# Nanobody substitutions against muconolactone Delta-isomerase

The target is muconolactone Delta-isomerase from Pseudomonadota.

Target sequence: MLFLIHFEVTVPADTPTELKEQLRQGEHARAFEFIEAGKLRRIWRPVGTADTCCIWEADSLEELHAAVRSLPLYPYMKLSVTPLVEHPVAVAWKKEHGPMPAF

Starting nanobody, numbered sequentially rather than by an antibody scheme: QVQLVESGGGLVQAGGSLRLSCAASGSTDDIFFMGWYRQAPGKERELVAAIYWPSSIIYYADSVKGRFTISRDNAKNTVYLQMNSLKPEDTAVYYCAADVDGGNEKYWGQGTQVTVSS

All structures and outcomes described here are computed predictions, and none has been checked by experiment.

## p.Ile57Leu

The starting nanobody is the first template, the best design so far on which substitutions are made. Its Ile57, in CDR2, rests against target Leu23 and Pro72. With leucine there, the modelled interface is essentially unchanged, and the template stays.

Leu57 keeps target Leu23 but trades Pro72 for Gln22. Binder Ile58 loses its backbone hydrogen bond to target Gln22, and binder Asp101 loses its salt bridge to target Arg69 and its packing against Tyr74. A similarly sized aliphatic side chain seems tolerable, though the contacts do not explain why these losses cost so little.

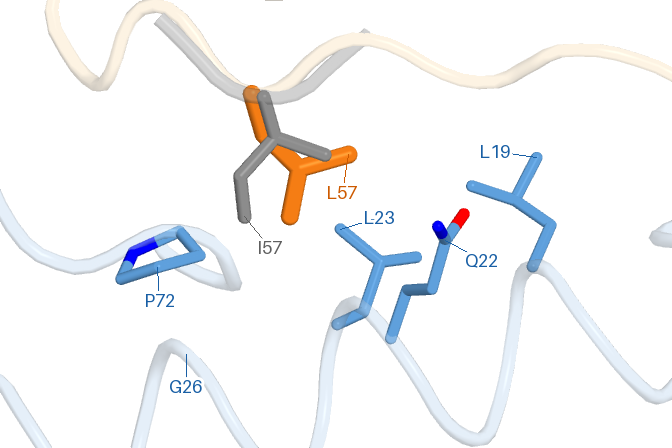
p.Ile57Leu beside target Gln22, Leu23 and Pro72, with the old side chain gray, the new one orange and target residues blue. Here and below, any dashes link polar atoms that lie close in one sampled model; the discussion ignores those that don't recur across predictions.

## p.Phe32Val + p.Ile57Ser

Phe32 in CDR1 touches target Pro75, while Ile57 covers target Leu23 and Pro72. The modelled interface deteriorates sharply, and the pair is dropped.

The nanobody can no longer be placed reliably. Both substitutions remove nonpolar surface, a plausible cause, but their effects cannot be separated.

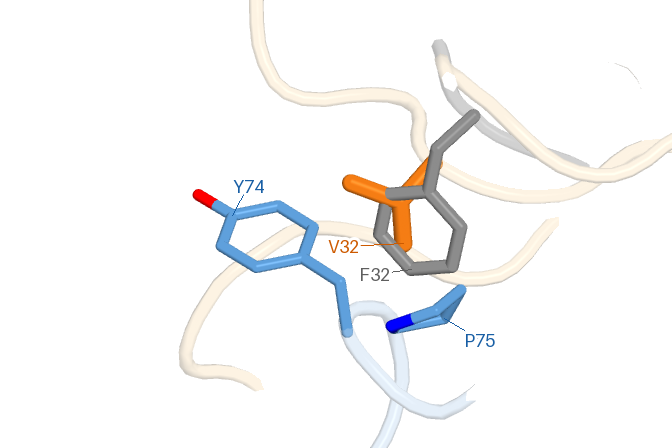
p.Phe32Val near target Tyr74 and Pro75.

## p.Tyr59Gln

Tyr59 in CDR2 lies against target Pro16 and Leu19. Glutamine in its place makes the modelled interface deteriorate severely, so the template keeps tyrosine.

No dependable binding position emerges. A flexible amide is probably a poor substitute for a broad ring on these two nonpolar side chains.

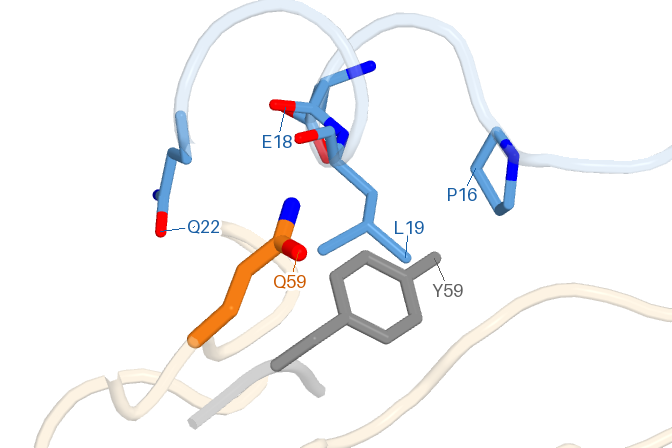
p.Tyr59Gln with target Pro16, Glu18, Leu19 and Gln22.

## p.Ile57Tyr

Tyrosine replaces the binder isoleucine that contacts target Leu23 and Pro72. The modelled interface deteriorates greatly, and the substitution is discarded.

The geometry of the complex becomes uncertain. Since leucine is tolerated here, the likely problem is a ring too bulky for the space beside the target helix.

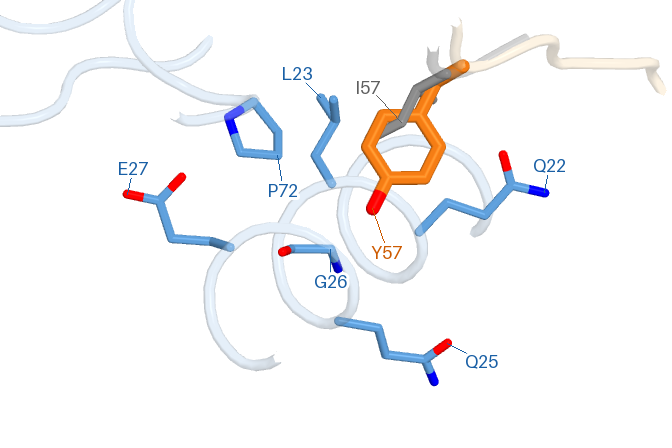
p.Ile57Tyr among target Gln22, Leu23, Gly26 and Pro72.

## p.Phe33Val + p.Pro54Thr + p.Ile58Thr + p.Tyr59Val

Phe33 in CDR1 has no consistent target partner. In CDR2, Pro54 touches target Ser70, the Ile58 backbone hydrogen-bonds to target Gln22, and Tyr59 covers target Pro16 and Leu19. Together the substitutions cause a large deterioration in the modelled interface, and none is kept.

The design has no well-defined placement. Losing the ring at binder position 59 may be enough, as with glutamine, but the other changes could contribute.

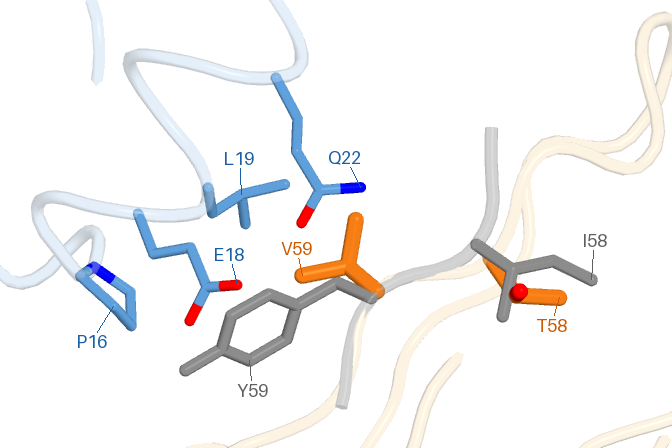
p.Tyr59Val and p.Ile58Thr, laid onto the template's pose, near target Pro16, Leu19 and Gln22.

## p.Tyr52Ser

Tyr52 in CDR2 nestles against target Leu19, Leu23 and Tyr76, and hydrogen-bonds to Tyr76. With serine, the modelled interface deteriorates, and the template is retained.

How this design would sit on the target is unclear. Serine has a hydroxyl too, but is probably too short to fill the hydrophobic site or reach the same partner.

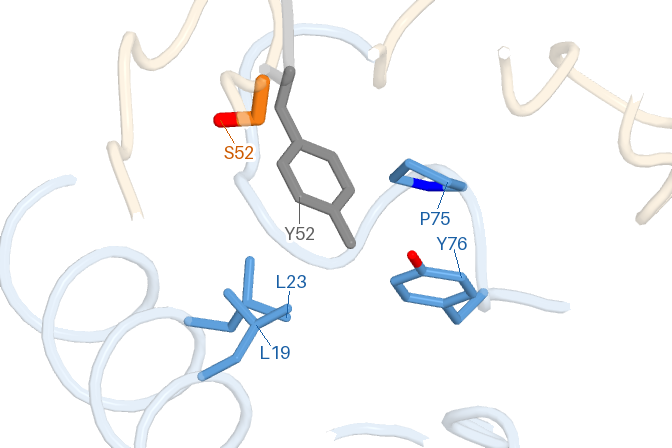
p.Tyr52Ser facing target Leu19, Leu23, Pro75 and Tyr76.

## p.Pro54Leu + p.Asp101Glu

Binder Pro54 contacts target Ser70. Asp101 in CDR3 forms a salt bridge with target Arg69, and both touches and hydrogen-bonds to target Tyr74. The modelled interface improves greatly, making this design the new template.

Leu54 now leans on target Arg69. Glu101 keeps the salt bridge and the packing against Tyr74, though this model lacks the hydrogen bond. Leucine may cover the arginine's aliphatic stem while the longer acid meets its charge more comfortably, but neither substitution is tested alone.

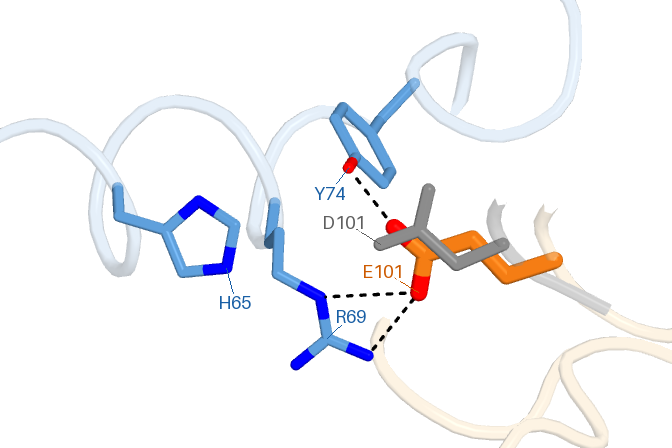
p.Asp101Glu with target His65, Arg69 and Tyr74.

## p.Phe33Ala + p.Tyr52Phe

Binder Phe33 has no lasting target contact, whereas Tyr52 touches target Leu19, Leu23 and Tyr76 and hydrogen-bonds to the last. This design is set aside because the modelled interface deteriorates.

Phe52 preserves the packing but cannot make the hydrogen bond, and binder Asp99 gains one to target Tyr76. The missing hydroxyl may matter. Ala33 also stays clear of the target, yet its smaller size could weaken support for the binder's loops.

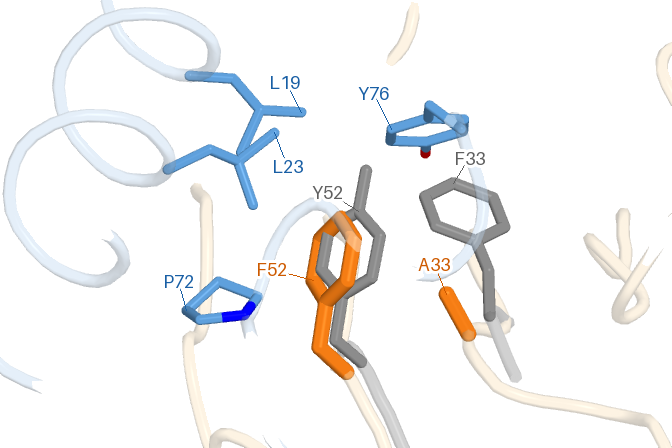
p.Tyr52Phe and p.Phe33Ala near target Leu19, Leu23 and Tyr76.

## p.Phe32Leu

In the current template, Phe32 touches target Pro75 and Tyr76. Leucine improves the modelled interface and is carried forward.

Leu32 settles against target Tyr74 and Pro75, and binder Tyr52 gains contact with Pro75. A somewhat smaller hydrophobic side chain probably fits this target loop better and lets Tyr52 approach it.

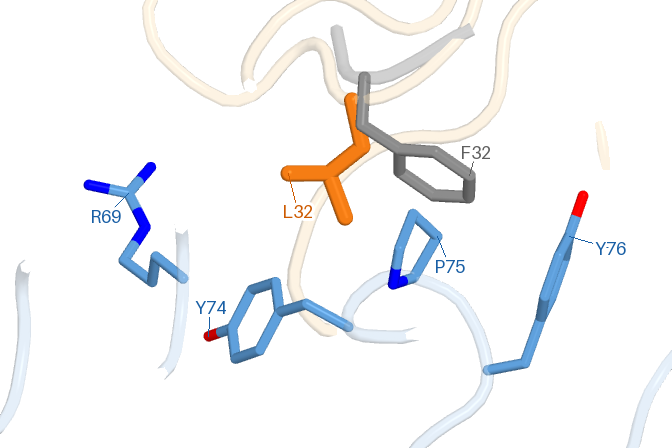
p.Phe32Leu beside target Tyr74, Pro75 and Tyr76.

## p.Tyr59Asn

Asparagine replaces the binder ring that spans target Pro16 and Leu19. A steep deterioration of the modelled interface follows, and Tyr59 stays.

Asn59 still touches target Leu19 and adds a hydrogen bond to Gln22, but leaves Pro16. The new polar contact apparently cannot repay the lost nonpolar coverage.

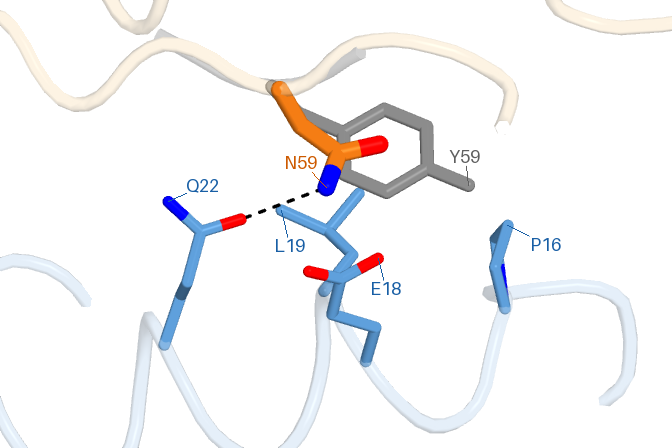
p.Tyr59Asn with target Pro16, Leu19 and Gln22.

## p.Leu32Tyr + p.Ser55Phe + p.Ile58Leu + p.Tyr59Asn

Binder Leu32 contacts target Tyr74 and Pro75, and Ser55 in CDR2 touches target Pro72. The binder's Ile58 backbone bonds to target Gln22, and its Tyr59 covers target Pro16 and Leu19. The modelled interface deteriorates heavily, leaving the template as it is.

No trustworthy arrangement is found. Asn59 is already very costly alone, so this design says little about the other substitutions.

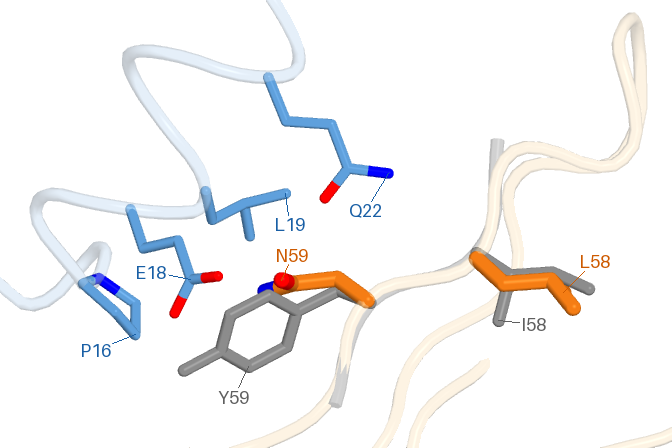
p.Tyr59Asn and p.Ile58Leu, overlaid on the template's pose, beside target Pro16, Leu19 and Gln22.

## p.Leu32Glu + p.Ile57Leu + p.Tyr59Phe + p.Glu101Gln

Binder Leu32 touches target Tyr74 and Pro75, Ile57 touches target Gln22 and Pro72, and Tyr59 touches target Pro16 and Leu19. Binder Glu101 pairs with target Arg69 and, in this template, both contacts and hydrogen-bonds to Tyr74. The modelled interface deteriorates, and the set is not adopted.

Leu57 and Phe59 keep their contacts, adding target Leu23 and Glu18 respectively. Glu32 retains only target Pro75, and neutral Gln101 only the hydrogen bond to target Tyr74. The lost salt bridge and reduced packing on Tyr74 are the likeliest causes, though neither is isolated.

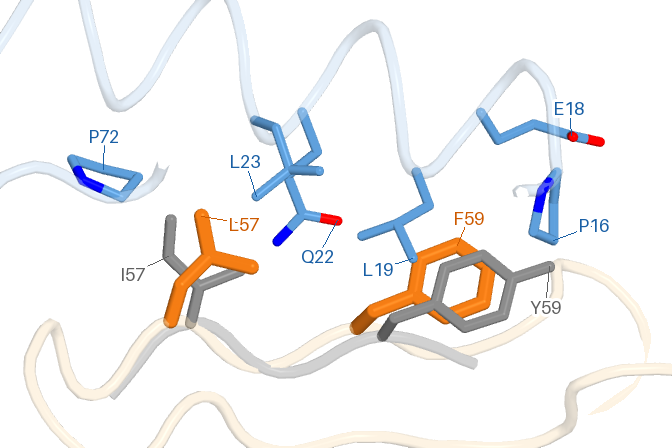
p.Tyr59Phe and p.Ile57Leu along target Pro16, Leu19, Leu23 and Pro72.

## p.Phe33Met + p.Ser55Val + p.Glu105Leu + p.Lys106Arg

Binder Phe33 only grazes target Tyr76, and Ser55 touches target Pro72. Glu105 and Lys106 in CDR3 have no regular target partners. The modelled interface improves, and the whole set enters the template.

Val55 reaches target Ser70 as well as Pro72, while Arg106 lies against target Pro12 and forms a salt bridge with Asp14. Met33 remains marginal and Leu105 makes no consistent contact. Binder Tyr59 also gains target Glu18, and binder Asp99 now touches and hydrogen-bonds to target Tyr76. Wider nonpolar coverage and the added charge pair plausibly help, but the credit belongs to the group.

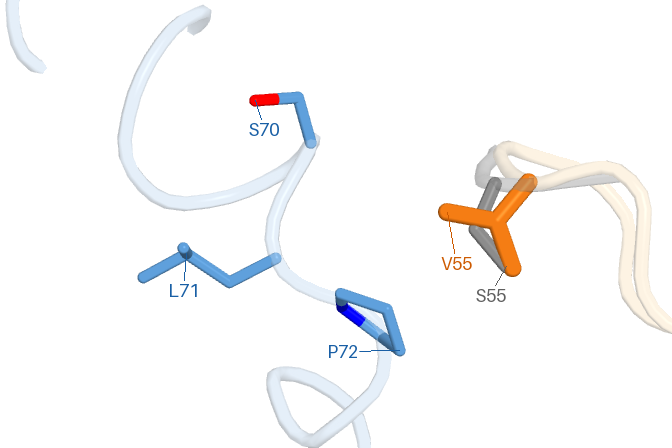
p.Ser55Val beside target Ser70, Leu71 and Pro72.

## p.Leu32Met + p.Tyr52Asn + p.Tyr59Phe + p.Arg106Tyr

Binder Leu32 meets target Tyr74 and Pro75, and Tyr52 meets target Leu23, Pro75 and Tyr76, hydrogen-bonding to the last. Binder Tyr59 covers target Pro16, Glu18 and Leu19, while Arg106 engages target Pro12 and Asp14. The modelled interface deteriorates drastically, so the template stands.

The model cannot settle on a complex. Removing the ring at binder position 52 and the charge at 106 are both plausible causes.

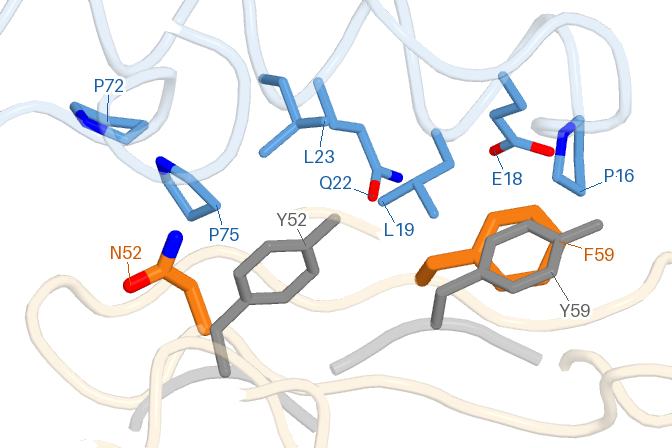
p.Tyr59Phe and p.Tyr52Asn near target Pro16, Leu19, Leu23 and Pro75.

## p.Tyr59Arg + p.Asp99Ser + p.Gly103Arg + p.Asn104Gln

Binder Tyr59 covers target Pro16, Glu18 and Leu19. In CDR3, Asp99 touches and hydrogen-bonds to target Tyr76, and Gly103 brushes target Pro75, Met77 and Lys78. Binder Asn104 hydrogen-bonds to the target's Thr10 backbone and makes a backbone-to-backbone bond with Pro75. The result is a major deterioration of the modelled interface, and nothing is carried forward.

The nanobody's position is unresolved. Besides the loss of Tyr59, replacing glycine with arginine might crowd CDR3 and bring a like charge near target Lys78.

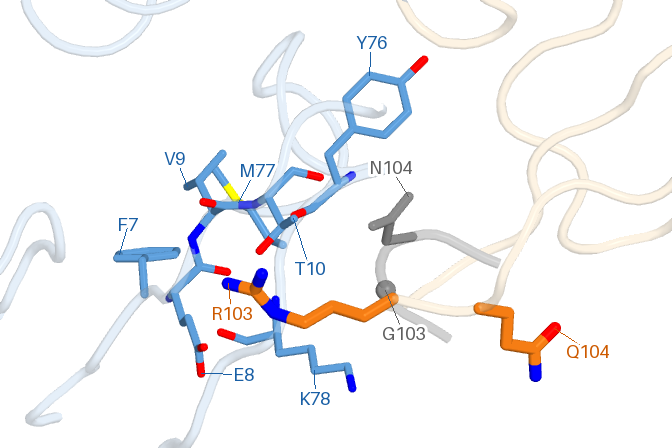
p.Asn104Gln and p.Gly103Arg, placed on the template's pose, near target Thr10, Met77 and Lys78.

## p.Leu32Tyr + p.Ile57Tyr + p.Ile58Leu + p.Asn104Asp

Binder Leu32 contacts target Tyr74 and Pro75, Ile57 contacts target Leu23 and Pro72, and Ile58 just skims target Gln22. Binder Asn104 bonds to the target backbone at Thr10 and Pro75. The modelled interface deteriorates sharply, and the design is dropped.

No credible placement remains. Tyr57 has a similar effect alone in the starting nanobody, so its bulk could account for the result.

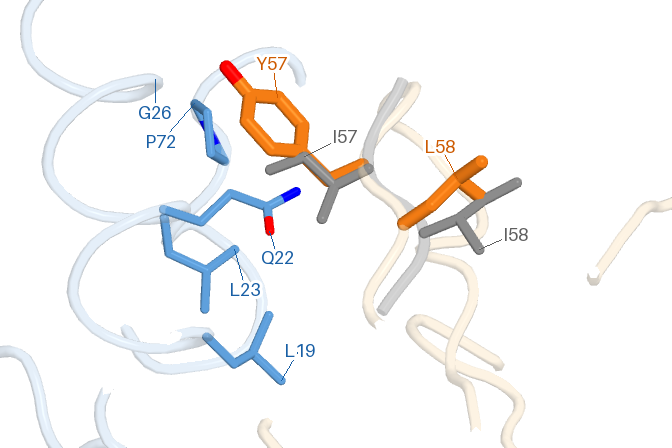
p.Ile57Tyr and p.Ile58Leu beside target Gln22, Leu23 and Pro72.

## p.Leu54Gln + p.Val55Gly + p.Ile57Val + p.Glu101Tyr

Binder Leu54, Val55 and Ile57 together cover target Arg69, Ser70, Pro72 and Leu23. Binder Glu101 pairs with target Arg69 and both touches and hydrogen-bonds to Tyr74. The template is kept, as the modelled interface deteriorates severely.

All three new CDR2 residues lose steady contact, and Tyr101 keeps only the packing against target Tyr74. Binder Asn104 loses both hydrogen bonds and Arg106 leaves target Pro12, although binder Asp29 gains a backbone hydrogen bond to target Arg69. Thinning the hydrophobic patch while removing the salt bridge probably loosens the whole interface.

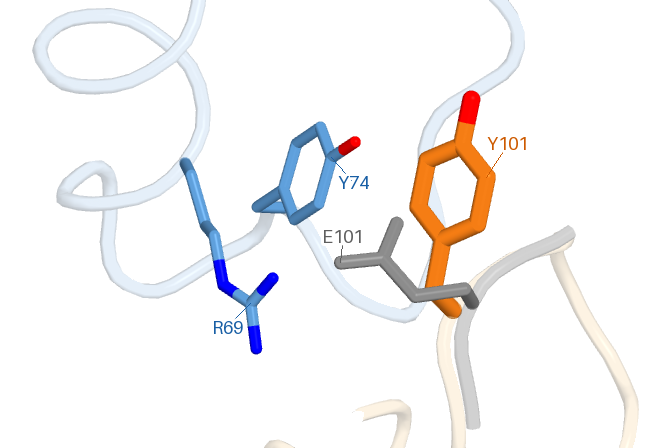
p.Glu101Tyr with target Arg69 and Tyr74.

## The resulting design

The best design carries p.Phe32Leu + p.Phe33Met + p.Pro54Leu + p.Ser55Val + p.Asp101Glu + p.Glu105Leu + p.Lys106Arg. Its modelled interface improves greatly on the start and is predicted with confidence.

Final sequence: QVQLVESGGGLVQAGGSLRLSCAASGSTDDILMMGWYRQAPGKERELVAAIYWLVSIIYYADSVKGRFTISRDNAKNTVYLQMNSLKPEDTAVYYCAADVEGGNLRYWGQGTQVTVSS

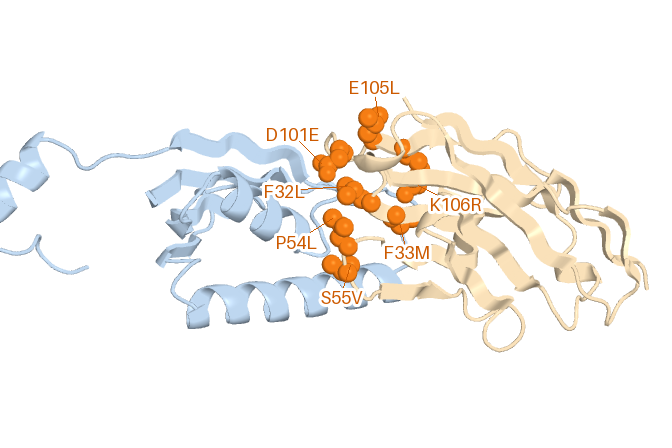
The final complex, with the target pale blue, the binder pale orange and side chains that differ from the start as orange spheres.

## What this target wants from a binder

The predictions favor a hydrophobic center built on two binder rings. Tyr59 covers target Pro16 and Leu19, while Tyr52 meets target Leu23, Pro75 and Tyr76 and hydrogen-bonds to Tyr76. Around them, aliphatic side chains are preferred: leucine at binder position 32 for target Tyr74 and Pro75, and isoleucine or leucine at 57 near target Leu23. Binder Leu54 and Val55 extend this patch over target Arg69, Ser70 and Pro72, though each is supported only in combination.

At the edges, the favored design pairs binder Glu101 with target Arg69 and binder Arg106 with target Asp14. Binder Asp99 hydrogen-bonds to target Tyr76, and binder Asn104 to the target backbone. The framework, never varied, sets Leu47 against target Pro16 and Lys65 against target Glu18, with a like charge from binder Asp62 nearby.

The predictions argue most clearly against amides at binder position 59, serine at 52 and tyrosine at 57. Designs that remove the acid at 101 also fare worse, though always alongside other changes.